# Fitting a Nanobody to a DUF4304 Domain

A binder that covers hydrocarbon side chains must also accommodate the polar groups beside them, which give up water as the complex forms. This site on a DUF4304 domain-containing protein from Bacteroidota poses that problem: its helices display leucine, isoleucine and methionine, while a neighboring loop offers charged side chains and backbone groups.

Target sequence: MDLTFEKRWRNLLKRMEQRFEAPVDLNGLVFLVGVQELGQHARAFKKDEKVNLMHIGICVLLLPYGYYRELGRDADGWPHFERDRELPPLTGKEQERLMKEALLDYFER

Starting nanobody (VHH): QLQLVESGGGLVQAGGSMRLSCAASRNIGDYTVGWHRQAPGKQRELVAKIFWFFEIYADSVKGRFTISRDNTKNTVYLQMNSLKVEDTAVYYCAASLYGPSEEYWGQGTQVTVSS

This is the structural model for those sequences.
């Protein structure tokens, strides 16, 4: 385990918790990436929209890794993605680590 | 093309447990995979979804059902506990890569809960 990685992760969480004045976890950060990519005005999202925002967030985070490519937006402004490269069969812990790495890259740039 | 095959359905007494399996023909690690069910005379409804480590449940099954996956086996599971007669339905595995716009469906497996 890279001690520098864990410190970067905790610092990101603290920074985001200060910004939003609320607890923030991994799921919350992925959601925020999805909301940022959607780019609509602040609004309440329905349950199925929140699921789609999580999906969008993961796709955006994995764009630099070459797993997804952008397809554009539909009539309602929602972005769509296509898998460009197959992911290896990752365990849940490996998926979580990859997402943390991608979030650090996303927010530290 | 993605193929999905459900198994594990059957007859169970109310209060019992059952586990459904959905075997995929290829790696589904980046797919959204879910279970839907349709009782006789009713509309098909979402039961649970899993995408990476995110899990979503219908209110009617929350706390009783657990969705999980083993990406090394290309398999998604639905653990159903504290079963009720109202859970009687055909259960379908479904997957999509881009949320609801692209869906693949299995053939379904019958779950019958007797009182």
């Amino acid at each position: 385990m890279d001690l520098t990685f864990e410190k970067r992760w905790r610092n990101l969480l603290k920074r985001m918790e200060q910004r939003f004045e609320a607890p923030v976890d991994l799921n919350g950060l992925v959601f925020l990436v999805g909301v940022q990519e959607l780019g609509q005005h602040a609004r309440a999202f329905k349950k199925d929209e929140k699921v789609n925002l999580m999906h969008i967030g993961i796709c955006v985070l994995l764009l630099p890794y070459g797993y997804y490519r952008e397809l554009g937006r539909d009539a309602d402004g929602w972005p769509h993605f296509e898998r460009d490269r197959e992911l290896p069969p990752l365990t849940g812990k490996e998926q979580e680590r990859l997402m943390k790495e991608a979030l650090l890259d996303y927010f530290e740039r | 093309q993605l193929q999905l095959v459900e198994s594990g359905g059957g007859l169970v007494q109310a209060g019992g447990s059952m586990r459904l399996s959905c075997a995929a023909s290829r790696n589904i690690g980046d797919y959204t995979v879910g279970w839907h069910r349709q009782a006789p005379g009713k509309q098909r409804e979402l039961v649970a979804k899993i995408f990476w480590f995110f899990e979503i449940y219908a209110d009617s099954v929350k706390g009783r059902f657990t969705i999980s996956r083993d990406n090394t086996k290309n398999t998604v599971y639905l653990q159903m506990n504290s079963l009720k007669v109202e859970d009687t339905a055909v259960y379908y595995c479904a997957a999509s890569l881009y949320g609801p716009s692209e869906e693949y469906w299995g053939q379904g497996t019958q779950v019958t809960v007797s009182s």

All structures and binding effects here are computed, and experiments might show otherwise. Residues are numbered sequentially along each chain, without an antibody numbering scheme. Mutations are always in the binder, and the starting nanobody is the first running best.

## 1. p.Gly29Val

Applied to the running best, p.Gly29Val is predicted to favor binding strongly. Binder Gly29, in CDR1, offers only a backbone hydrogen bond to target Gln95. Valine packs against that residue and target Leu87, Pro89 and Leu90, probably filling space that glycine leaves empty. The mutation is carried forward.

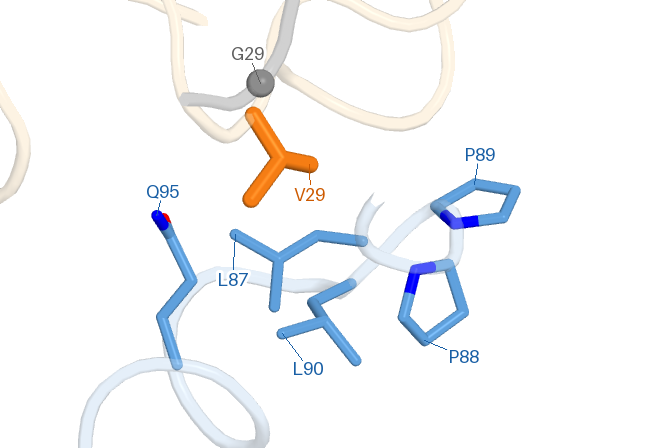
The p.Gly29Val mutation, with the old residue in gray, the new in orange, and target Leu87, Pro89, Leu90 and Gln95 in blue. In every panel, a dashed line is a polar contact in that particular model; the text goes by what most predictions agree on, which may be fewer bonds.

## 2. p.Val29Thr/p.Leu97Asn

The predicted consequence of p.Val29Thr/p.Leu97Asn is weakened binding. Threonine hydrogen-bonds to the backbone of target Pro88 and Leu90 but gives up packing against Pro89 and Gln95. In CDR3, asparagine only grazes target Arg83, where leucine rests against it. Either polar replacement could be responsible, and neither is kept.

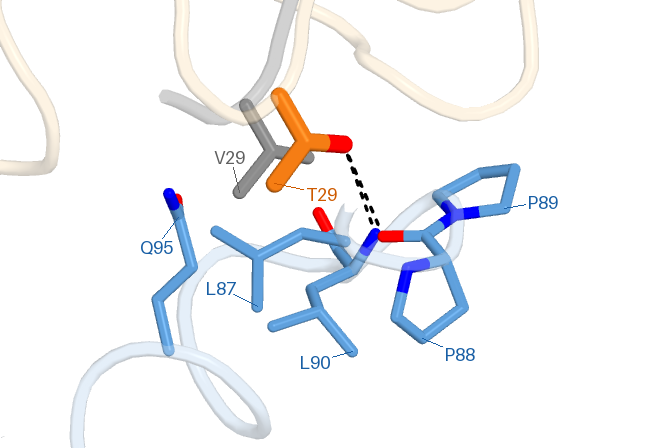
The p.Val29Thr mutation beside target Leu87 through Leu90 and Gln95.

## 3. p.Asn27Pro

One would expect the p.Asn27Pro variant to bind more weakly than the running best. Binder Asn27, in CDR1, hydrogen-bonds to the backbone of target Leu87 and touches Pro89. Proline meets target Glu86 instead, and its inability to donate a hydrogen bond may explain the loss. Asparagine stays.

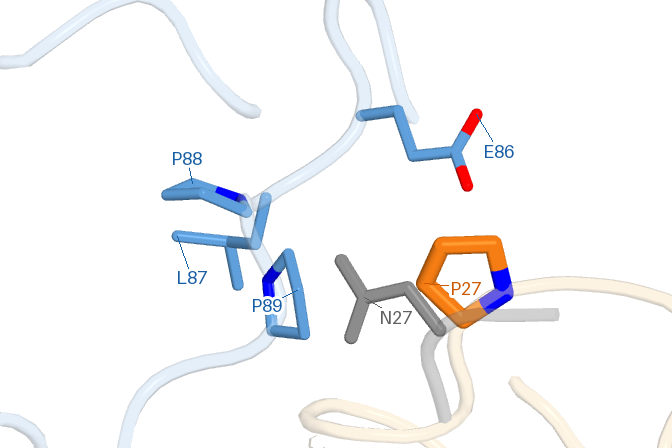
The p.Asn27Pro mutation beside target Glu86 through Pro89.

## 4. p.Asn27Asp/p.Tyr98Gly

Applied to the running best, p.Asn27Asp/p.Tyr98Gly strongly disfavors predicted binding. The pair removes the amide that bonds to target Leu87 and the CDR3 ring that lies against target His55 and Phe81. The variant cannot be placed reliably on the target, so its contacts are unknown and neither mutation can be singled out. Both are discarded.

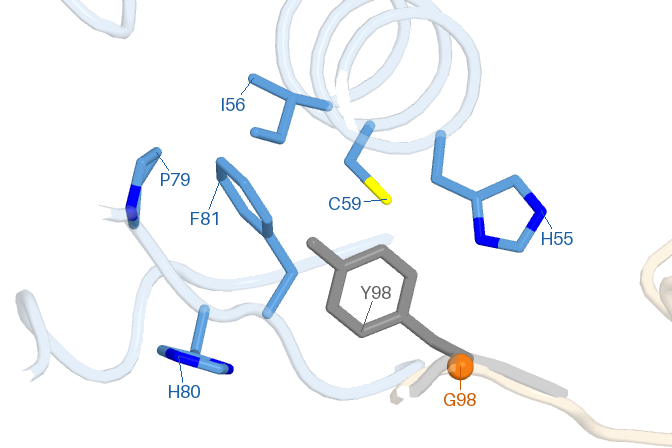
The p.Tyr98Gly mutation, overlaid on the earlier design's pose, near target His55 and Phe81.

## 5. p.Leu97Tyr

The computed consequence of p.Leu97Tyr is essentially preserved binding. Tyrosine keeps leucine's contact with target Arg83, reaches Tyr68 and makes a backbone hydrogen bond to His55. Binder Asn27 and Val29 meanwhile lose some packing against the target loop, perhaps offsetting those gains. Leucine is retained.

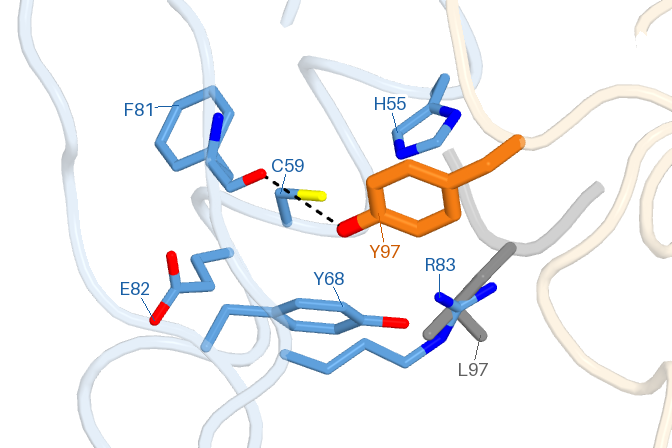
The p.Leu97Tyr mutation among target His55, Tyr68 and Arg83.

## 6. p.Phe53Leu/p.Tyr57Gln

One would expect the p.Phe53Leu/p.Tyr57Gln variant to bind more tightly than the running best. Both positions lie in CDR2. Leucine keeps phenylalanine's contacts with target Leu26 and Glu96, gives up Gln95, and adds a backbone hydrogen bond to target Asn27. Glutamine only brushes target Lys47, losing tyrosine's backbone hydrogen bond. This design alone cannot apportion the credit, and both mutations are carried forward.

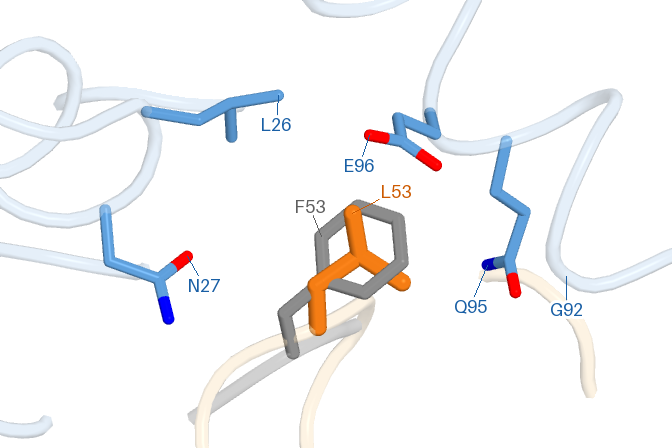
The p.Phe53Leu mutation near target Leu26, Asn27, Gln95 and Glu96.

## 7. p.Trp52Leu

Applied to the running best, p.Trp52Leu is predicted to disfavor binding severely. Binder Trp52, in CDR2, nestles among target Ile58, Leu62, Leu87, Leu90, Gln95, Leu98 and Met99. No dependable arrangement emerges for the variant, but leucine is plausibly too small for this largely nonpolar pocket. Tryptophan stays.

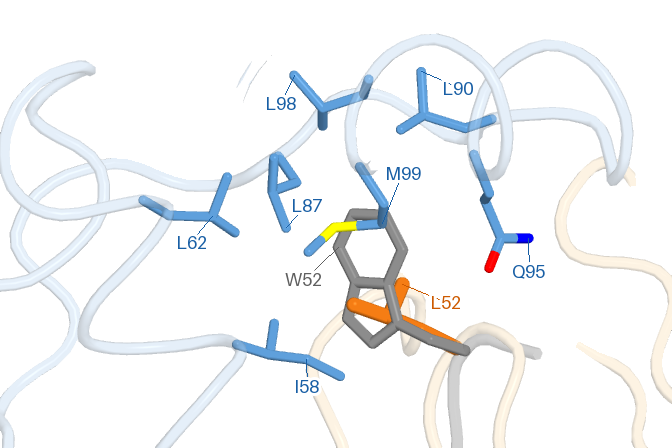
The p.Trp52Leu mutation among target Ile58, Leu62, Leu87, Leu98 and Met99.

## 8. p.Asp30Thr

The modeled consequence of p.Asp30Thr is greatly weakened binding. Binder Asp30, in CDR1, forms a salt bridge with target Arg83, hydrogen-bonds to Tyr68 and touches Leu87. Threonine still touches target Leu87 and hydrogen-bonds to Arg83, but a neutral hydroxyl appears to be a poor substitute for a carboxylate. Aspartate is retained.

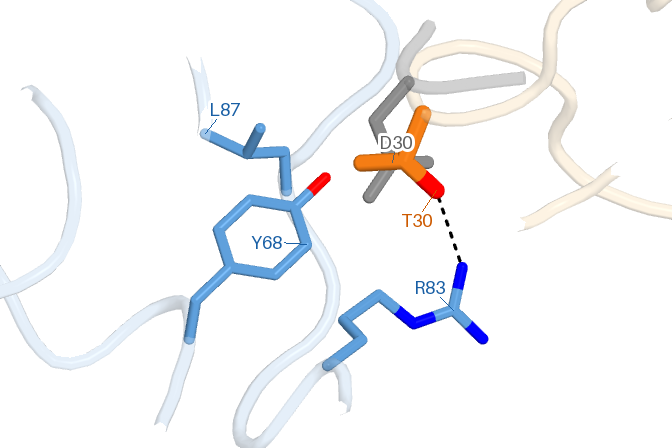
The p.Asp30Thr mutation beside target Tyr68, Arg83 and Leu87.

## 9. p.Trp52Phe/p.Leu53Phe

One would expect the p.Trp52Phe/p.Leu53Phe variant to bind far more weakly than the running best. Binder Phe52 keeps target Ile58, Gln95 and Met99 but misses the leucines that tryptophan reaches. Binder Phe53 lies against target Leu26, Asn27 and Met99, without leucine's Glu96 contact or backbone hydrogen bond. An underfilled pocket is a plausible cause, although the mutations act together here. Neither is kept.

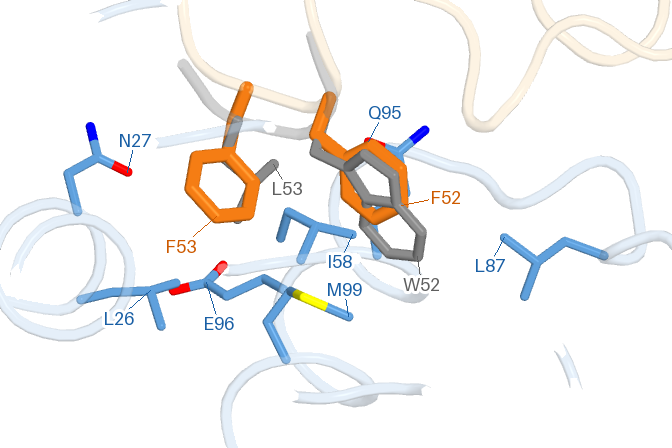
The p.Trp52Phe/p.Leu53Phe pair near target Leu26, Asn27, Ile58, Gln95 and Met99.

## 10. p.Val29Tyr

Applied to the running best, p.Val29Tyr sharply disfavors computed binding. Of valine's target partners, Leu87, Pro89, Leu90 and Gln95, tyrosine retains only Leu87. Contacts also shift in CDR2, suggesting that the ring is too bulky and displaces the binder. Valine stays.

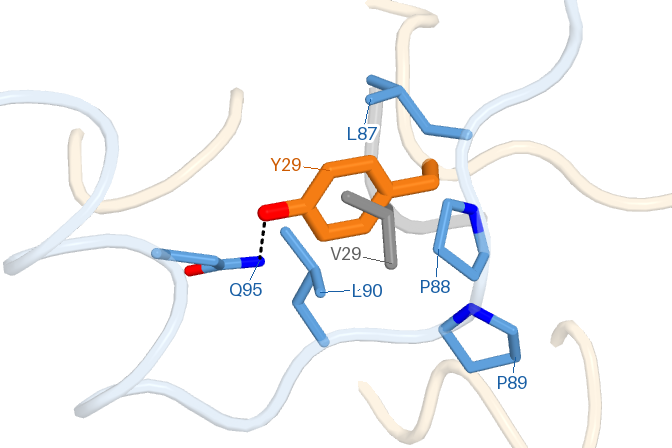
The p.Val29Tyr mutation beside target Leu87 through Leu90 and Gln95.

## 11. p.Thr32Ser

The predicted consequence of p.Thr32Ser is roughly preserved binding. Neither residue at this CDR1 position touches the target consistently, which may be why removing a methyl group matters little. The hydrogen bond from binder Asp30 to target Tyr68 disappears at no evident cost. Threonine is retained.

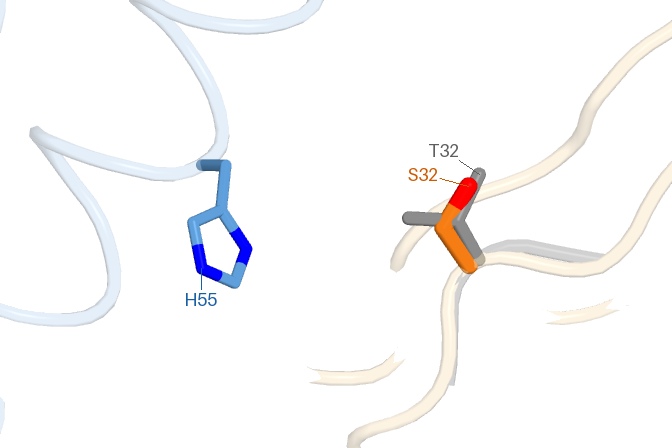
The p.Thr32Ser mutation near target His55.

## 12. p.Leu53Phe

One would expect the p.Leu53Phe variant to bind more weakly than the running best. Phenylalanine keeps leucine's contacts and adds target Gln95 and Met99, yet binder Val29 loses its backbone hydrogen bond to target Gln95, and binder Trp52 loses target Leu98. The ring may crowd its neighbors. Because binder Gln57 remains, this reversion supports a contribution from leucine in design 6. Leucine stays.

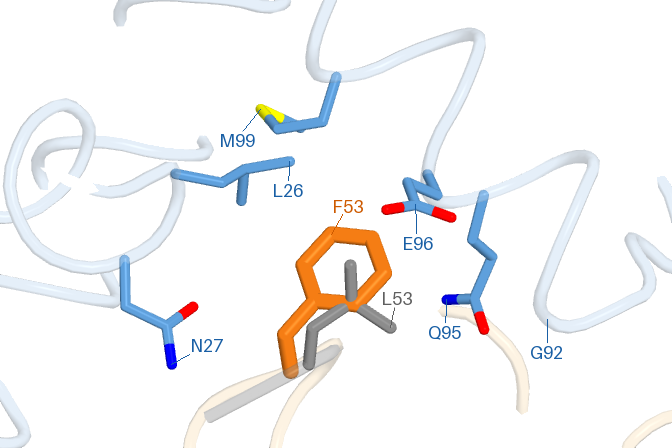
The p.Leu53Phe mutation near target Leu26, Gln95, Glu96 and Met99.

## 13. p.Asn27Met

Applied to the running best, p.Asn27Met is predicted to disfavor binding. Methionine lies against target Pro88 and Pro89 but lacks asparagine's hydrogen bond to the Leu87 backbone. As with proline, nonpolar contact seems not to repay the loss of that bond. Asparagine is retained.

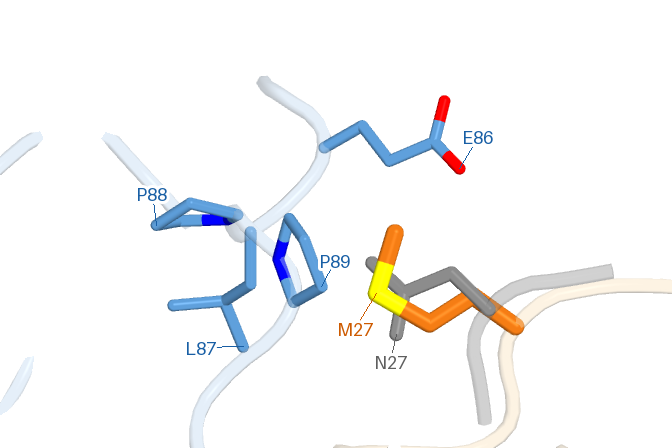
The p.Asn27Met mutation beside target Glu86 through Pro89.

## 14. p.Pro100Tyr

The modeled consequence of p.Pro100Tyr is little change in binding. Binder Pro100, in CDR3, touches target Asn52, whereas tyrosine finds no lasting partner. That proline contact therefore seems to contribute little. The running best is unchanged.

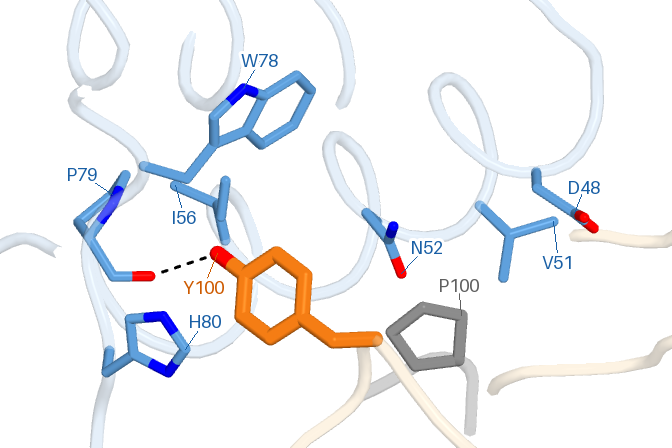
The p.Pro100Tyr mutation near target Val51, Asn52 and Trp78.

## 15. p.Tyr98Pro

One would expect the p.Tyr98Pro variant to bind more tightly than the running best. Tyrosine here rests against target Glu82 and Arg83, while proline meets target Cys59 and Tyr68. Binder Gly99 gains a backbone-to-backbone hydrogen bond with target Phe81, and binder Thr32 now touches target His55. Proline restricts backbone rotation and may hold CDR3 in a better-fitting shape. The mutation is carried forward.

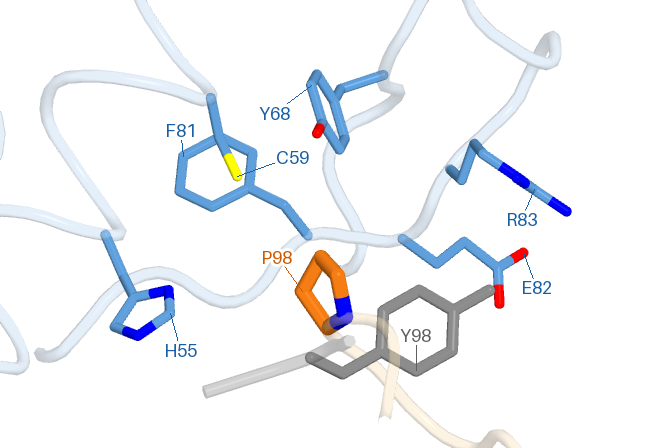
The p.Tyr98Pro mutation among target Cys59, Tyr68 and Phe81 through Arg83.

## 16. p.Asp30Ala

Applied to the running best, p.Asp30Ala is predicted to disfavor binding strongly. Alanine touches target Tyr68 and Arg83, and its backbone hydrogen-bonds to Tyr68. However, aspartate's salt bridge to target Arg83 and its contacts with Leu87 are gone. Together with the threonine result, this points to a need for negative charge. Aspartate stays.

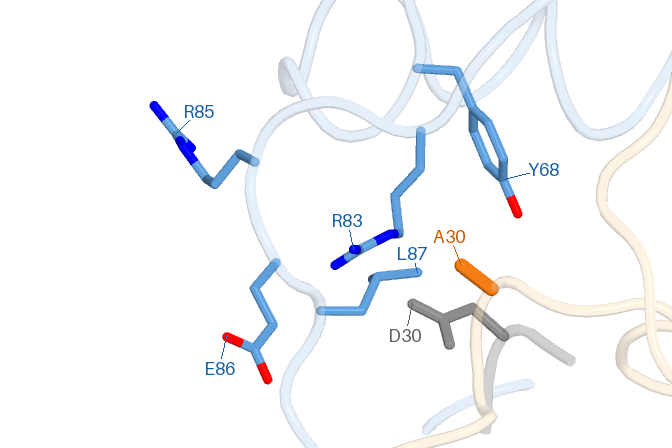
The p.Asp30Ala mutation beside target Tyr68, Arg83 and Leu87.

## What the predictions favor

The overall best is design 15, which carries p.Gly29Val/p.Phe53Leu/p.Tyr57Gln/p.Tyr98Pro. It is predicted to bind far better than the starting nanobody, although its interface is modeled with only moderate confidence.

Final sequence: QLQLVESGGGLVQAGGSMRLSCAASRNIVDYTVGWHRQAPGKQRELVAKIFWLFEIQADSVKGRFTISRDNTKNTVYLQMNSLKVEDTAVYYCAASLPGPSEEYWGQGTQVTVSS

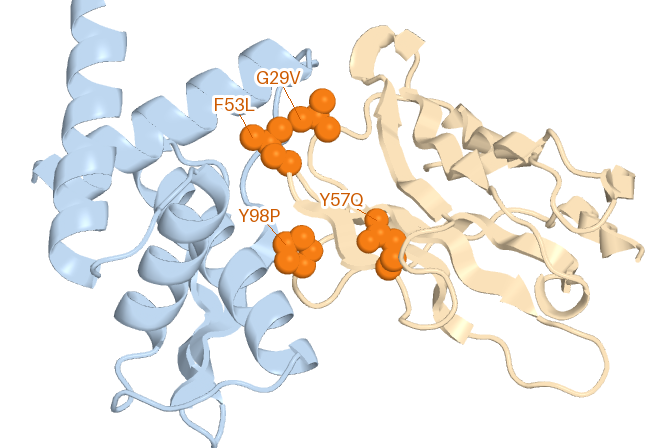
The final complex, with the target in pale blue, the binder in pale orange, and side chains that differ from the start as orange spheres.

The predictions favor an interface built around three binder positions: a large tryptophan at 52 in the leucine-rich pocket, a compact, nonpolar valine at 29 against the target loop, and a negatively charged aspartate at 30 opposite target Arg83. Around them, they favor a hydrogen-bonding asparagine at 27, leucine over phenylalanine at 53, and a rigid proline at 98. Single mutations at binder positions 32, 97 and 100 make little difference where tested, and the separate effect of Gln57 is unknown.

The changes to avoid, by these predictions, are shrinking binder residue 52, neutralizing 30, placing an aromatic ring at 29 or 53, and trading the hydrogen bond at 27 for nonpolar contact.